Q: The target is an acyl carrier protein from Myxococcota: MNREQIYNDVRTMMTETFELEPERVTLEARLYEDLELDSIDALDMVVKLQELIHRRVEERELRALRTVSDVVEMVAGTFARPAE

The starting minibinder is: GSVNNEELEEAIAEIRPIFRRVKELEDLDDEGWRAAVSALQELVIEEARRHEDPVFVSLLYDFLDSLDRFAARAAAQ

Predicted structure:
Amino acid sequence: MNREQIYNDVRTMMTETFELEPERVTLEARLYEDLELDSIDALDMVVKLQELIHRRVEERELRALRTVSDVVEMVAGTFARPAE
Amino acid sequence: GSVNNEELEEAIAEIRPIFRRVKELEDLDDEGWRAAVSALQELVIEEARRHEDPVFVSLLYDFLDSLDRFAARAAAQ
């Protein structure tokens, strides 16, 4: 699964979960400042991310999520293990 | 390894409608809003005590902290 596909999956999850217009979910969009997600949305995002990546999100990963790009990179790291 | 999110989803399902009520009341009924915020704070504390998932518990405490800021802002007005 490549990053473009991952981005599309993340964008779909966010638009469906948070009722966002897809054009607002850009890689640069800040989750709280630009997309206006609130604290309950953060809880829901963790649940949806864990369903997507099939593992628990670690606290340091959660604290590192500021933009949509950060979410994409976290997901990419889970699935696209470099040729290891 | 799949993750069982049923406990987390149940907690969110209990919290979400009360939080929606908080948002509905914010500009309409100050006393109702304060009561809804207080009820939500109590629910979130109870949920944080029930869960063992440290990430989810941390998020519940973050949510509780944001509710405290809401309540403090309204009291200052």

A: Every structure here, and every gain, loss or tie, is a computational estimate rather than a measurement.

Q: How does a variant with the binder swaps Leu8 to Asp, Ile12 to Leu, Ser58 to Arg and Phe63 to Tyr rank against the start?

A: About level in predicted binding, so the start remains the working design. On the binder's first helix, Asp8 adds bonds to target Gln50 and Arg56, but Leu12 loses touch with target Val47. On its third helix, Arg58 pairs with target Glu59 but nears the target's like-charged Arg63. Gains and costs may cancel.

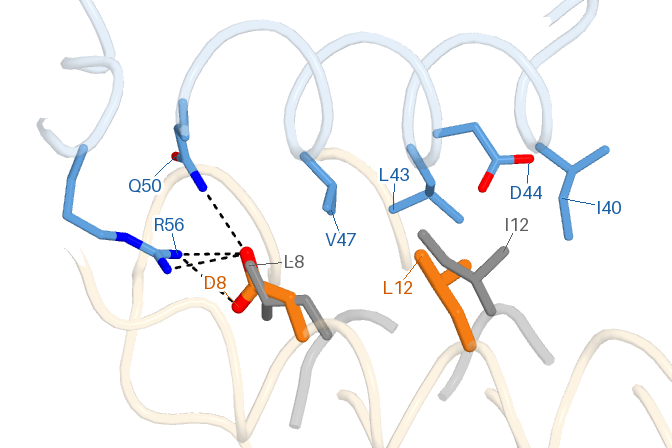
Ile12 to Leu and Leu8 to Asp, with old side chains gray, new ones orange, and target residues including Val47, Gln50 and Arg56 blue. These views use one predicted model apiece and draw its polar contacts as dashes; the text counts only contacts that most of the models share.

Q: Would skipping Val3 to Met mean missing a better binder?

A: No, it is predicted to bind about the same. Val3 rests against target Gln50, Arg55 and Arg56, whereas methionine only grazes Arg56, suggesting that this packing matters little.

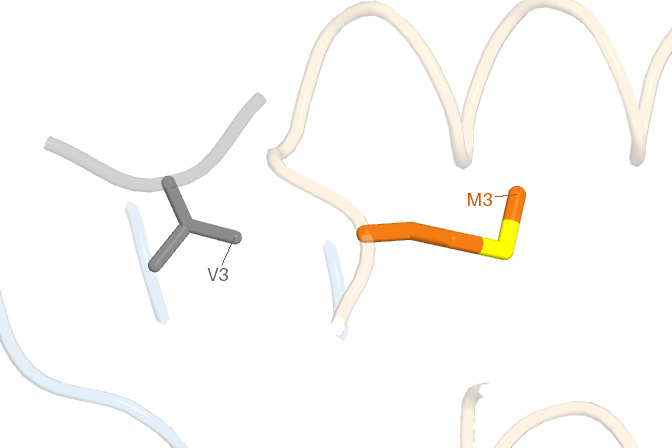
Val3 to Met, with the old binder overlaid on the new pose.

Q: Do Asn5 to His, Ile15 to Leu, Phe70 to Arg and Arg73 to Glu leave the target more firmly bound?

A: No, less firmly in the prediction, with no reliable placement. Asn5 normally hydrogen-bonds to target Gln50 and the Val47 backbone, and Ile15 touches target Ile40. The other two positions lack steady contacts, but no single swap can be blamed.

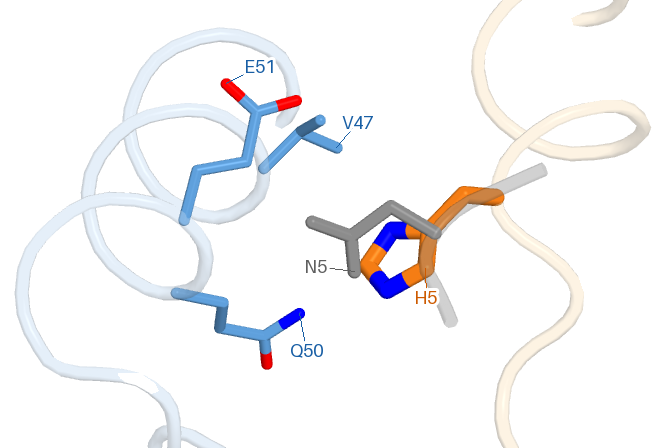
Asn5 to His, with target Val47, Gln50 and Glu51.

Q: Claim: Leu8 to Gln makes a better binder. Agree or disagree?

A: Agree, predicted binding improves, and this becomes the working design. Glutamine keeps leucine's packing against target Val47 and adds hydrogen bonds to target Gln50 and Arg56. Its carbon stem and amide tip seem suited to this boundary between greasy and polar surface.

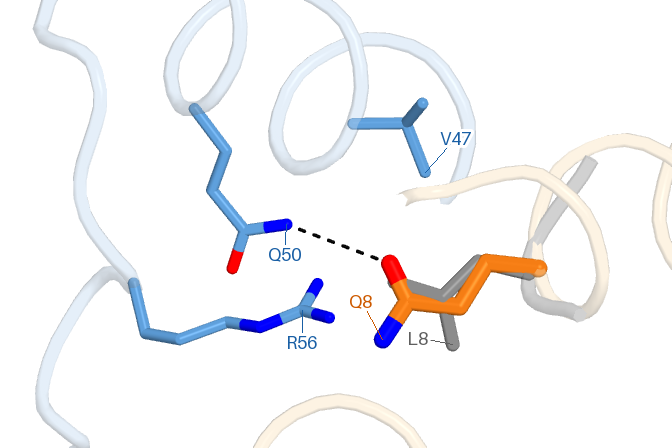
Leu8 to Gln, with target Val47, Gln50 and Arg56.

Q: With Asn5 to Glu, Glu9 to Lys, Phe19 to Asn and Lys23 to Glu, does the binder hold on any differently?

A: Yes, its modelled hold is far weaker, and its position is uncertain. Plausibly, it misses the Phe19 ring against target Ile40, while reversing the charge of Lys23 turns attraction to target Asp38 into repulsion.

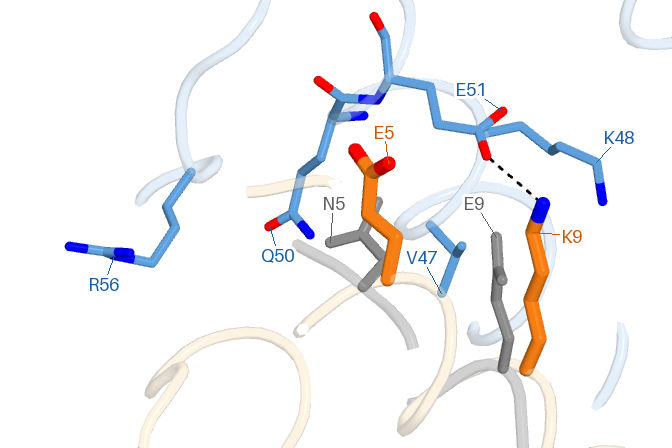
Asn5 to Glu and Glu9 to Lys, with target Val47, Lys48 and Glu51.

Q: Where does Ser58 to His with Phe63 to Ile rank?

A: Above the working design in predicted binding, so both carry forward. His58 hydrogen-bonds to target Glu59, where serine reached target Arg63. Phe63 touched only target Ser39, while Ile63 also meets target Ile40 and Leu43. The branched chain may fit this patch better, though either swap could be responsible.

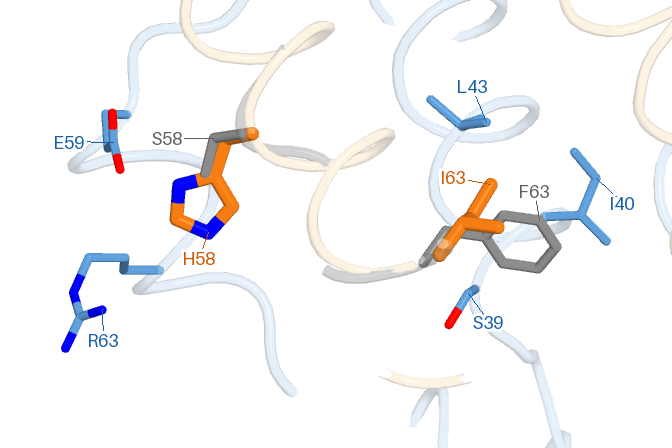
Phe63 to Ile and Ser58 to His, with target Ile40, Leu43 and Glu59.

Q: Would I miss a better binder by dropping the variant with Asn4 to Glu, Gln8 to Lys, Ile15 to Phe and His58 to Ser?

A: No, predicted binding falls sharply. Lys8 lacks glutamine's bonds to target Gln50 and Arg56, and binder Asn5 loses hydrogen bonds too. Glu4 gains a salt bridge to target Arg56 and Phe15 reaches target Leu43, apparently without compensating.

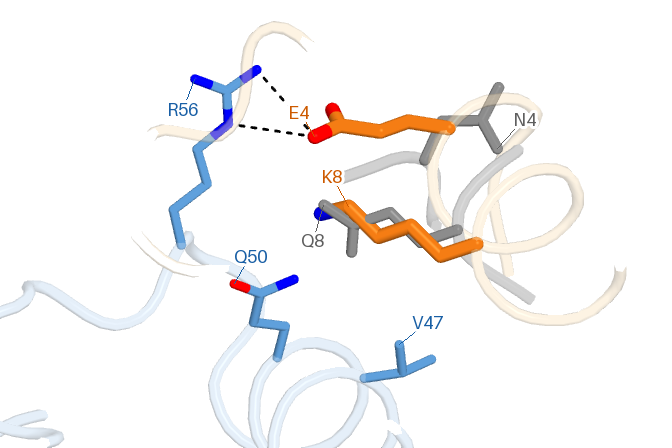
Gln8 to Lys and Asn4 to Glu, with target Val47, Gln50 and Arg56.

Q: Is the target held more firmly after Arg20 to Lys and Leu60 to Gln?

A: No, far less firmly by prediction, with no dependable bound arrangement. Arg20 has no steady contact in the working design, whereas Leu60 lies against target Leu43. Making that hydrophobic position polar is the likelier cause.

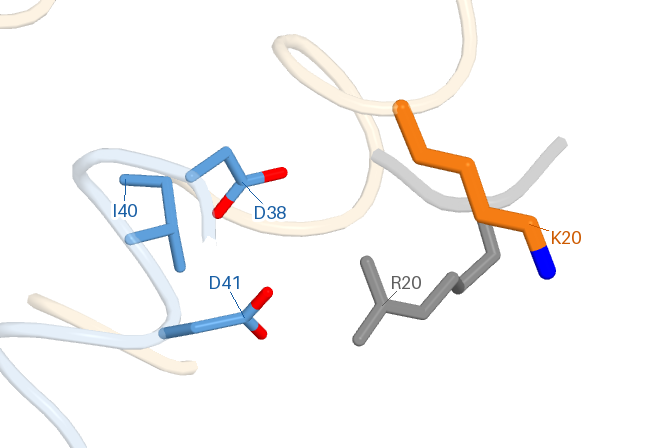
Arg20 to Lys, with target Asp38, Ile40 and Asp41.

Q: Glu9 to Pro with Arg20 to Val improves binding: agree or disagree?

A: Disagree; computed binding is far worse, and the docking is unclear. Glu9 sits against target Val47 from within the first helix, which proline may distort because it cannot donate a backbone hydrogen bond.

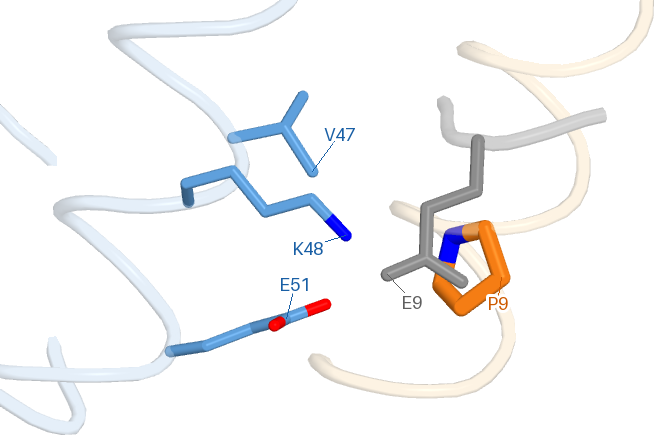
Glu9 to Pro, overlaid on the earlier pose, with target Val47, Lys48 and Glu51.

Q: Do Asn4 to Arg and Asp53 to Gln change the binder's hold?

A: Yes, it is predicted to loosen greatly. Binder Asn4, Gln8 and the loop residue Asp53 all bond to target Arg56 in the working design, and those bonds disappear, although Gln53 finds target Gln50 and the Val57 backbone. Adding positive charge and removing negative charge beside an arginine probably hurts.

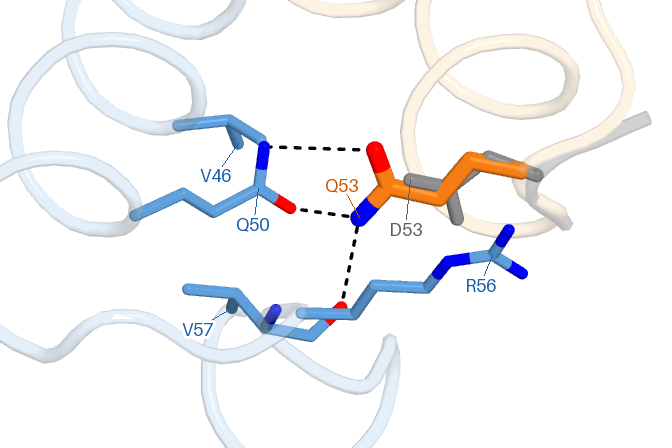
Asp53 to Gln, with target Gln50, Arg56 and Val57.

Q: How should I rank Phe19 to Met, Lys23 to Ala, Leu59 to Phe and Leu60 to Lys together?

A: Far below the working design, with no trustworthy predicted pose. Leu59 nestles among target Ala42, Leu43, Val46 and Leu62, where phenylalanine may be too bulky. Lys60 would also bring a charge beside target Leu43.

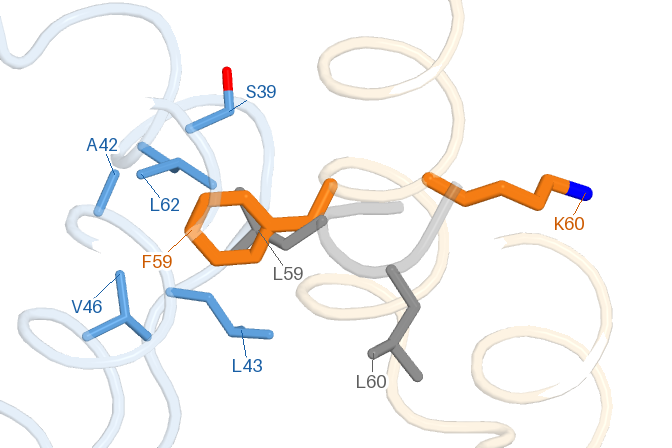
Leu59 to Phe and Leu60 to Lys, with target Ala42, Leu43, Val46 and Leu62.

Q: Would passing over Asn5 to His, on its own, cost me a better binder?

A: No, predicted binding declines. Histidine leans on target Glu51, giving up asparagine's bonds to target Val47, Gln50 and Arg56. Binder Asn4, Gln8 and Asp53 also lose their bonds to that arginine, suggesting a wider disturbance.

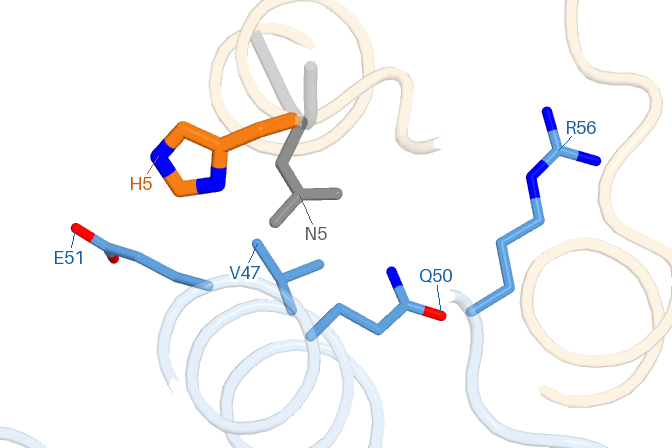
Asn5 to His, with target Gln50, Glu51 and Arg56.

Q: Do Asn4 to Glu, Asn5 to His, Glu14 to Leu and Leu28 to Gln give a firmer grip?

A: Yes, the modelled grip is firmer, and all four join the working design. Glu4 replaces a backbone hydrogen bond to target Arg56 with a salt bridge, His5 again meets target Glu51, and binder Lys23 pairs with target Asp38. Leu14 and Gln28 make no lasting target contact. His5 hurts alone and Glu4 appears in an earlier losing variant, so context seems to matter.

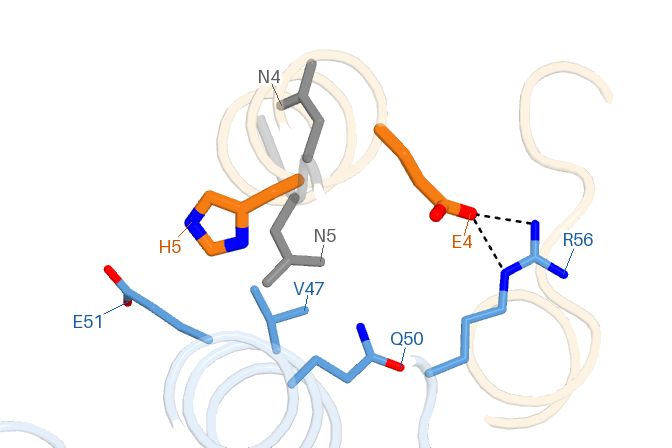
Asn5 to His and Asn4 to Glu, with target Gln50, Glu51 and Arg56.

Q: Claim: Ile12 to Val, Ala35 to Arg, Glu52 to Asp and Asp53 to Asn improve binding. Agree or disagree?

A: Agree, as a prediction, and all are kept. In the loop, Asp52 forms a salt bridge with target Arg56, which Glu52 only brushed, and Asn53 adds a hydrogen bond to target Gln50. Val12 stays on target Leu43 and Asp44 but leaves Val47, which binder His5 now touches. Arg35, on the second helix, has no steady target contact. The loop bonds may explain the gain, but no variant isolates them.

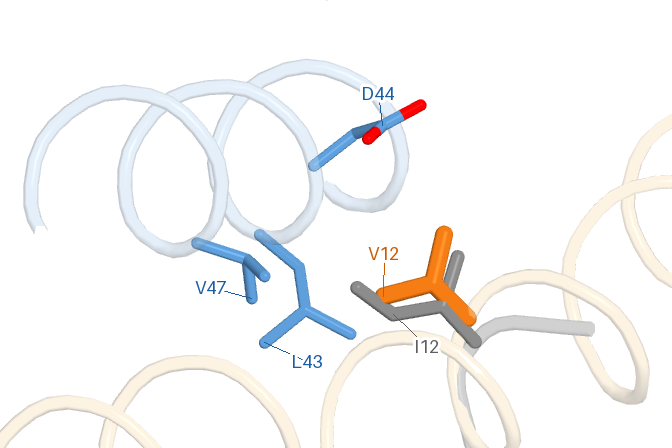
Ile12 to Val, with target Leu43, Asp44 and Val47.

Q: Does the hold change with Val12 to Gly, Arg16 to Tyr, His58 to Gln and Leu59 to Met?

A: Yes, it is expected to weaken greatly, and no clear pose emerges. Tyrosine cannot reproduce Arg16's salt bridges to target Asp41 and Asp44, while glycine removes the side chain against target Leu43 and may loosen the helix.

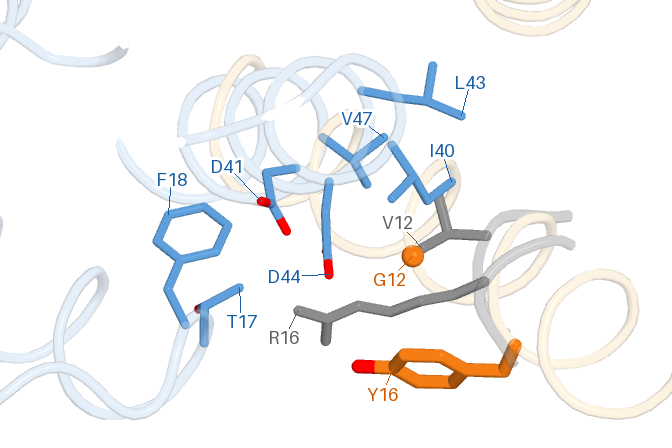
Arg16 to Tyr and Val12 to Gly, overlaid on the earlier pose, with target Asp41, Leu43 and Asp44.

Q: Where does the variant with Phe56 to Met, Leu59 to Phe, Asp62 to Glu and Ile63 to Val stand?

A: Far below the working design in predicted binding, with its placement unresolved. Binder Phe56, Leu59 and Ile63 all meet target Leu43, so reshaping them together may spoil the hydrophobic fit.

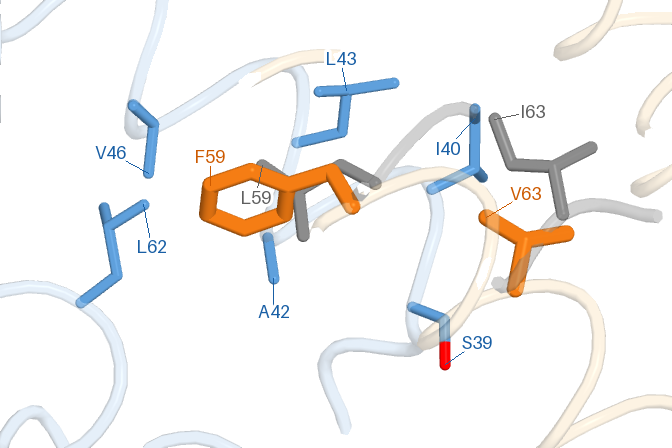
Leu59 to Phe and Ile63 to Val, with target Ile40, Leu43 and Val46.

Q: If I set aside Arg16 to Lys, Phe19 to Ile, Asp52 to Tyr and Leu59 to Pro, do I miss an improvement?

A: No, computed binding drops steeply, and the new contacts are uncertain. Proline may kink the third helix, Tyr52 lacks the charge that pairs with target Arg56, and lysine may not span target Asp41 and Asp44 as arginine does.

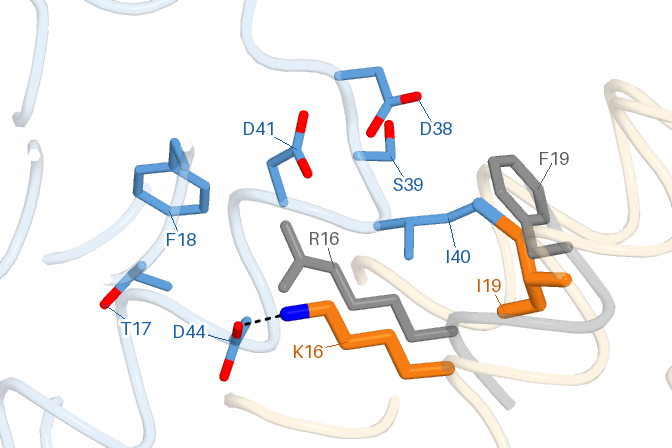
Arg16 to Lys and Phe19 to Ile, with target Ile40, Asp41 and Asp44.

Q: Is binding firmer with Glu4 to Val, Arg20 to Asn, Asp52 to Glu and Leu60 to Phe?

A: No, it is predicted to be much weaker, without a convincing pose. Glu4 and Asp52 pair with target Arg56, and Arg20 now pairs with target Asp41. Disturbing those bridges could be costly, as could crowding target Leu43 with Phe60.

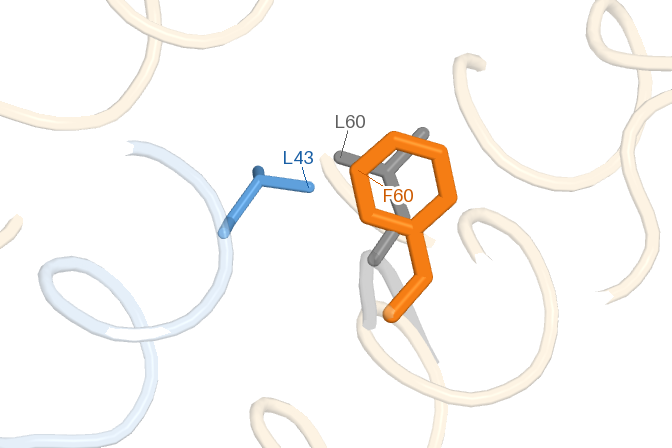
Leu60 to Phe, with target Leu43.

Q: Which design is best overall?

A: The working design, which ranks far above the start and has a confidently predicted interface: GSVEHEEQEEAVALIRPIFRRVKELEDQDDEGWRRAVSALQELVIEEARRHDNPVFVHLLYDILDSLDRFAARAAAQ

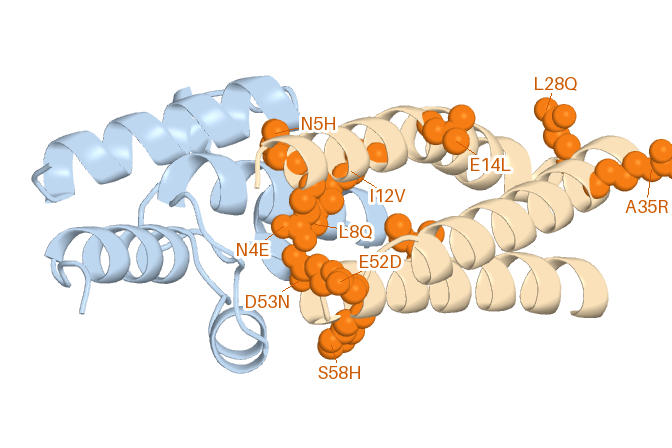
The final complex, with the target pale blue, the binder pale orange and side chains changed from the start as orange spheres.

Q: What does this target want from a binder?

A: The predictions favor a hydrophobic center, with binder Val12, Ile15, Phe19, Val55, Phe56, Leu59, Leu60 and Ile63 covering target Ile40, Leu43, Val46, Val47 and Leu62.

Around it they favor complementary charges: basic side chains at binder positions 16, 20 and 23 for target Asp38, Asp41 and Asp44, and acidic ones at 4 and 52 for target Arg56. Binder Gln8 and Asn53 hydrogen-bond to target Gln50, and binder His58 to target Glu59. Only Gln8 shows its predicted benefit as a lone swap.

They disfavor proline or glycine in the contacting helices, extra bulk at binder positions 59 and 60, polar side chains at 60, and removing the surrounding salt bridges, though these cautions are inferred from variants with several swaps.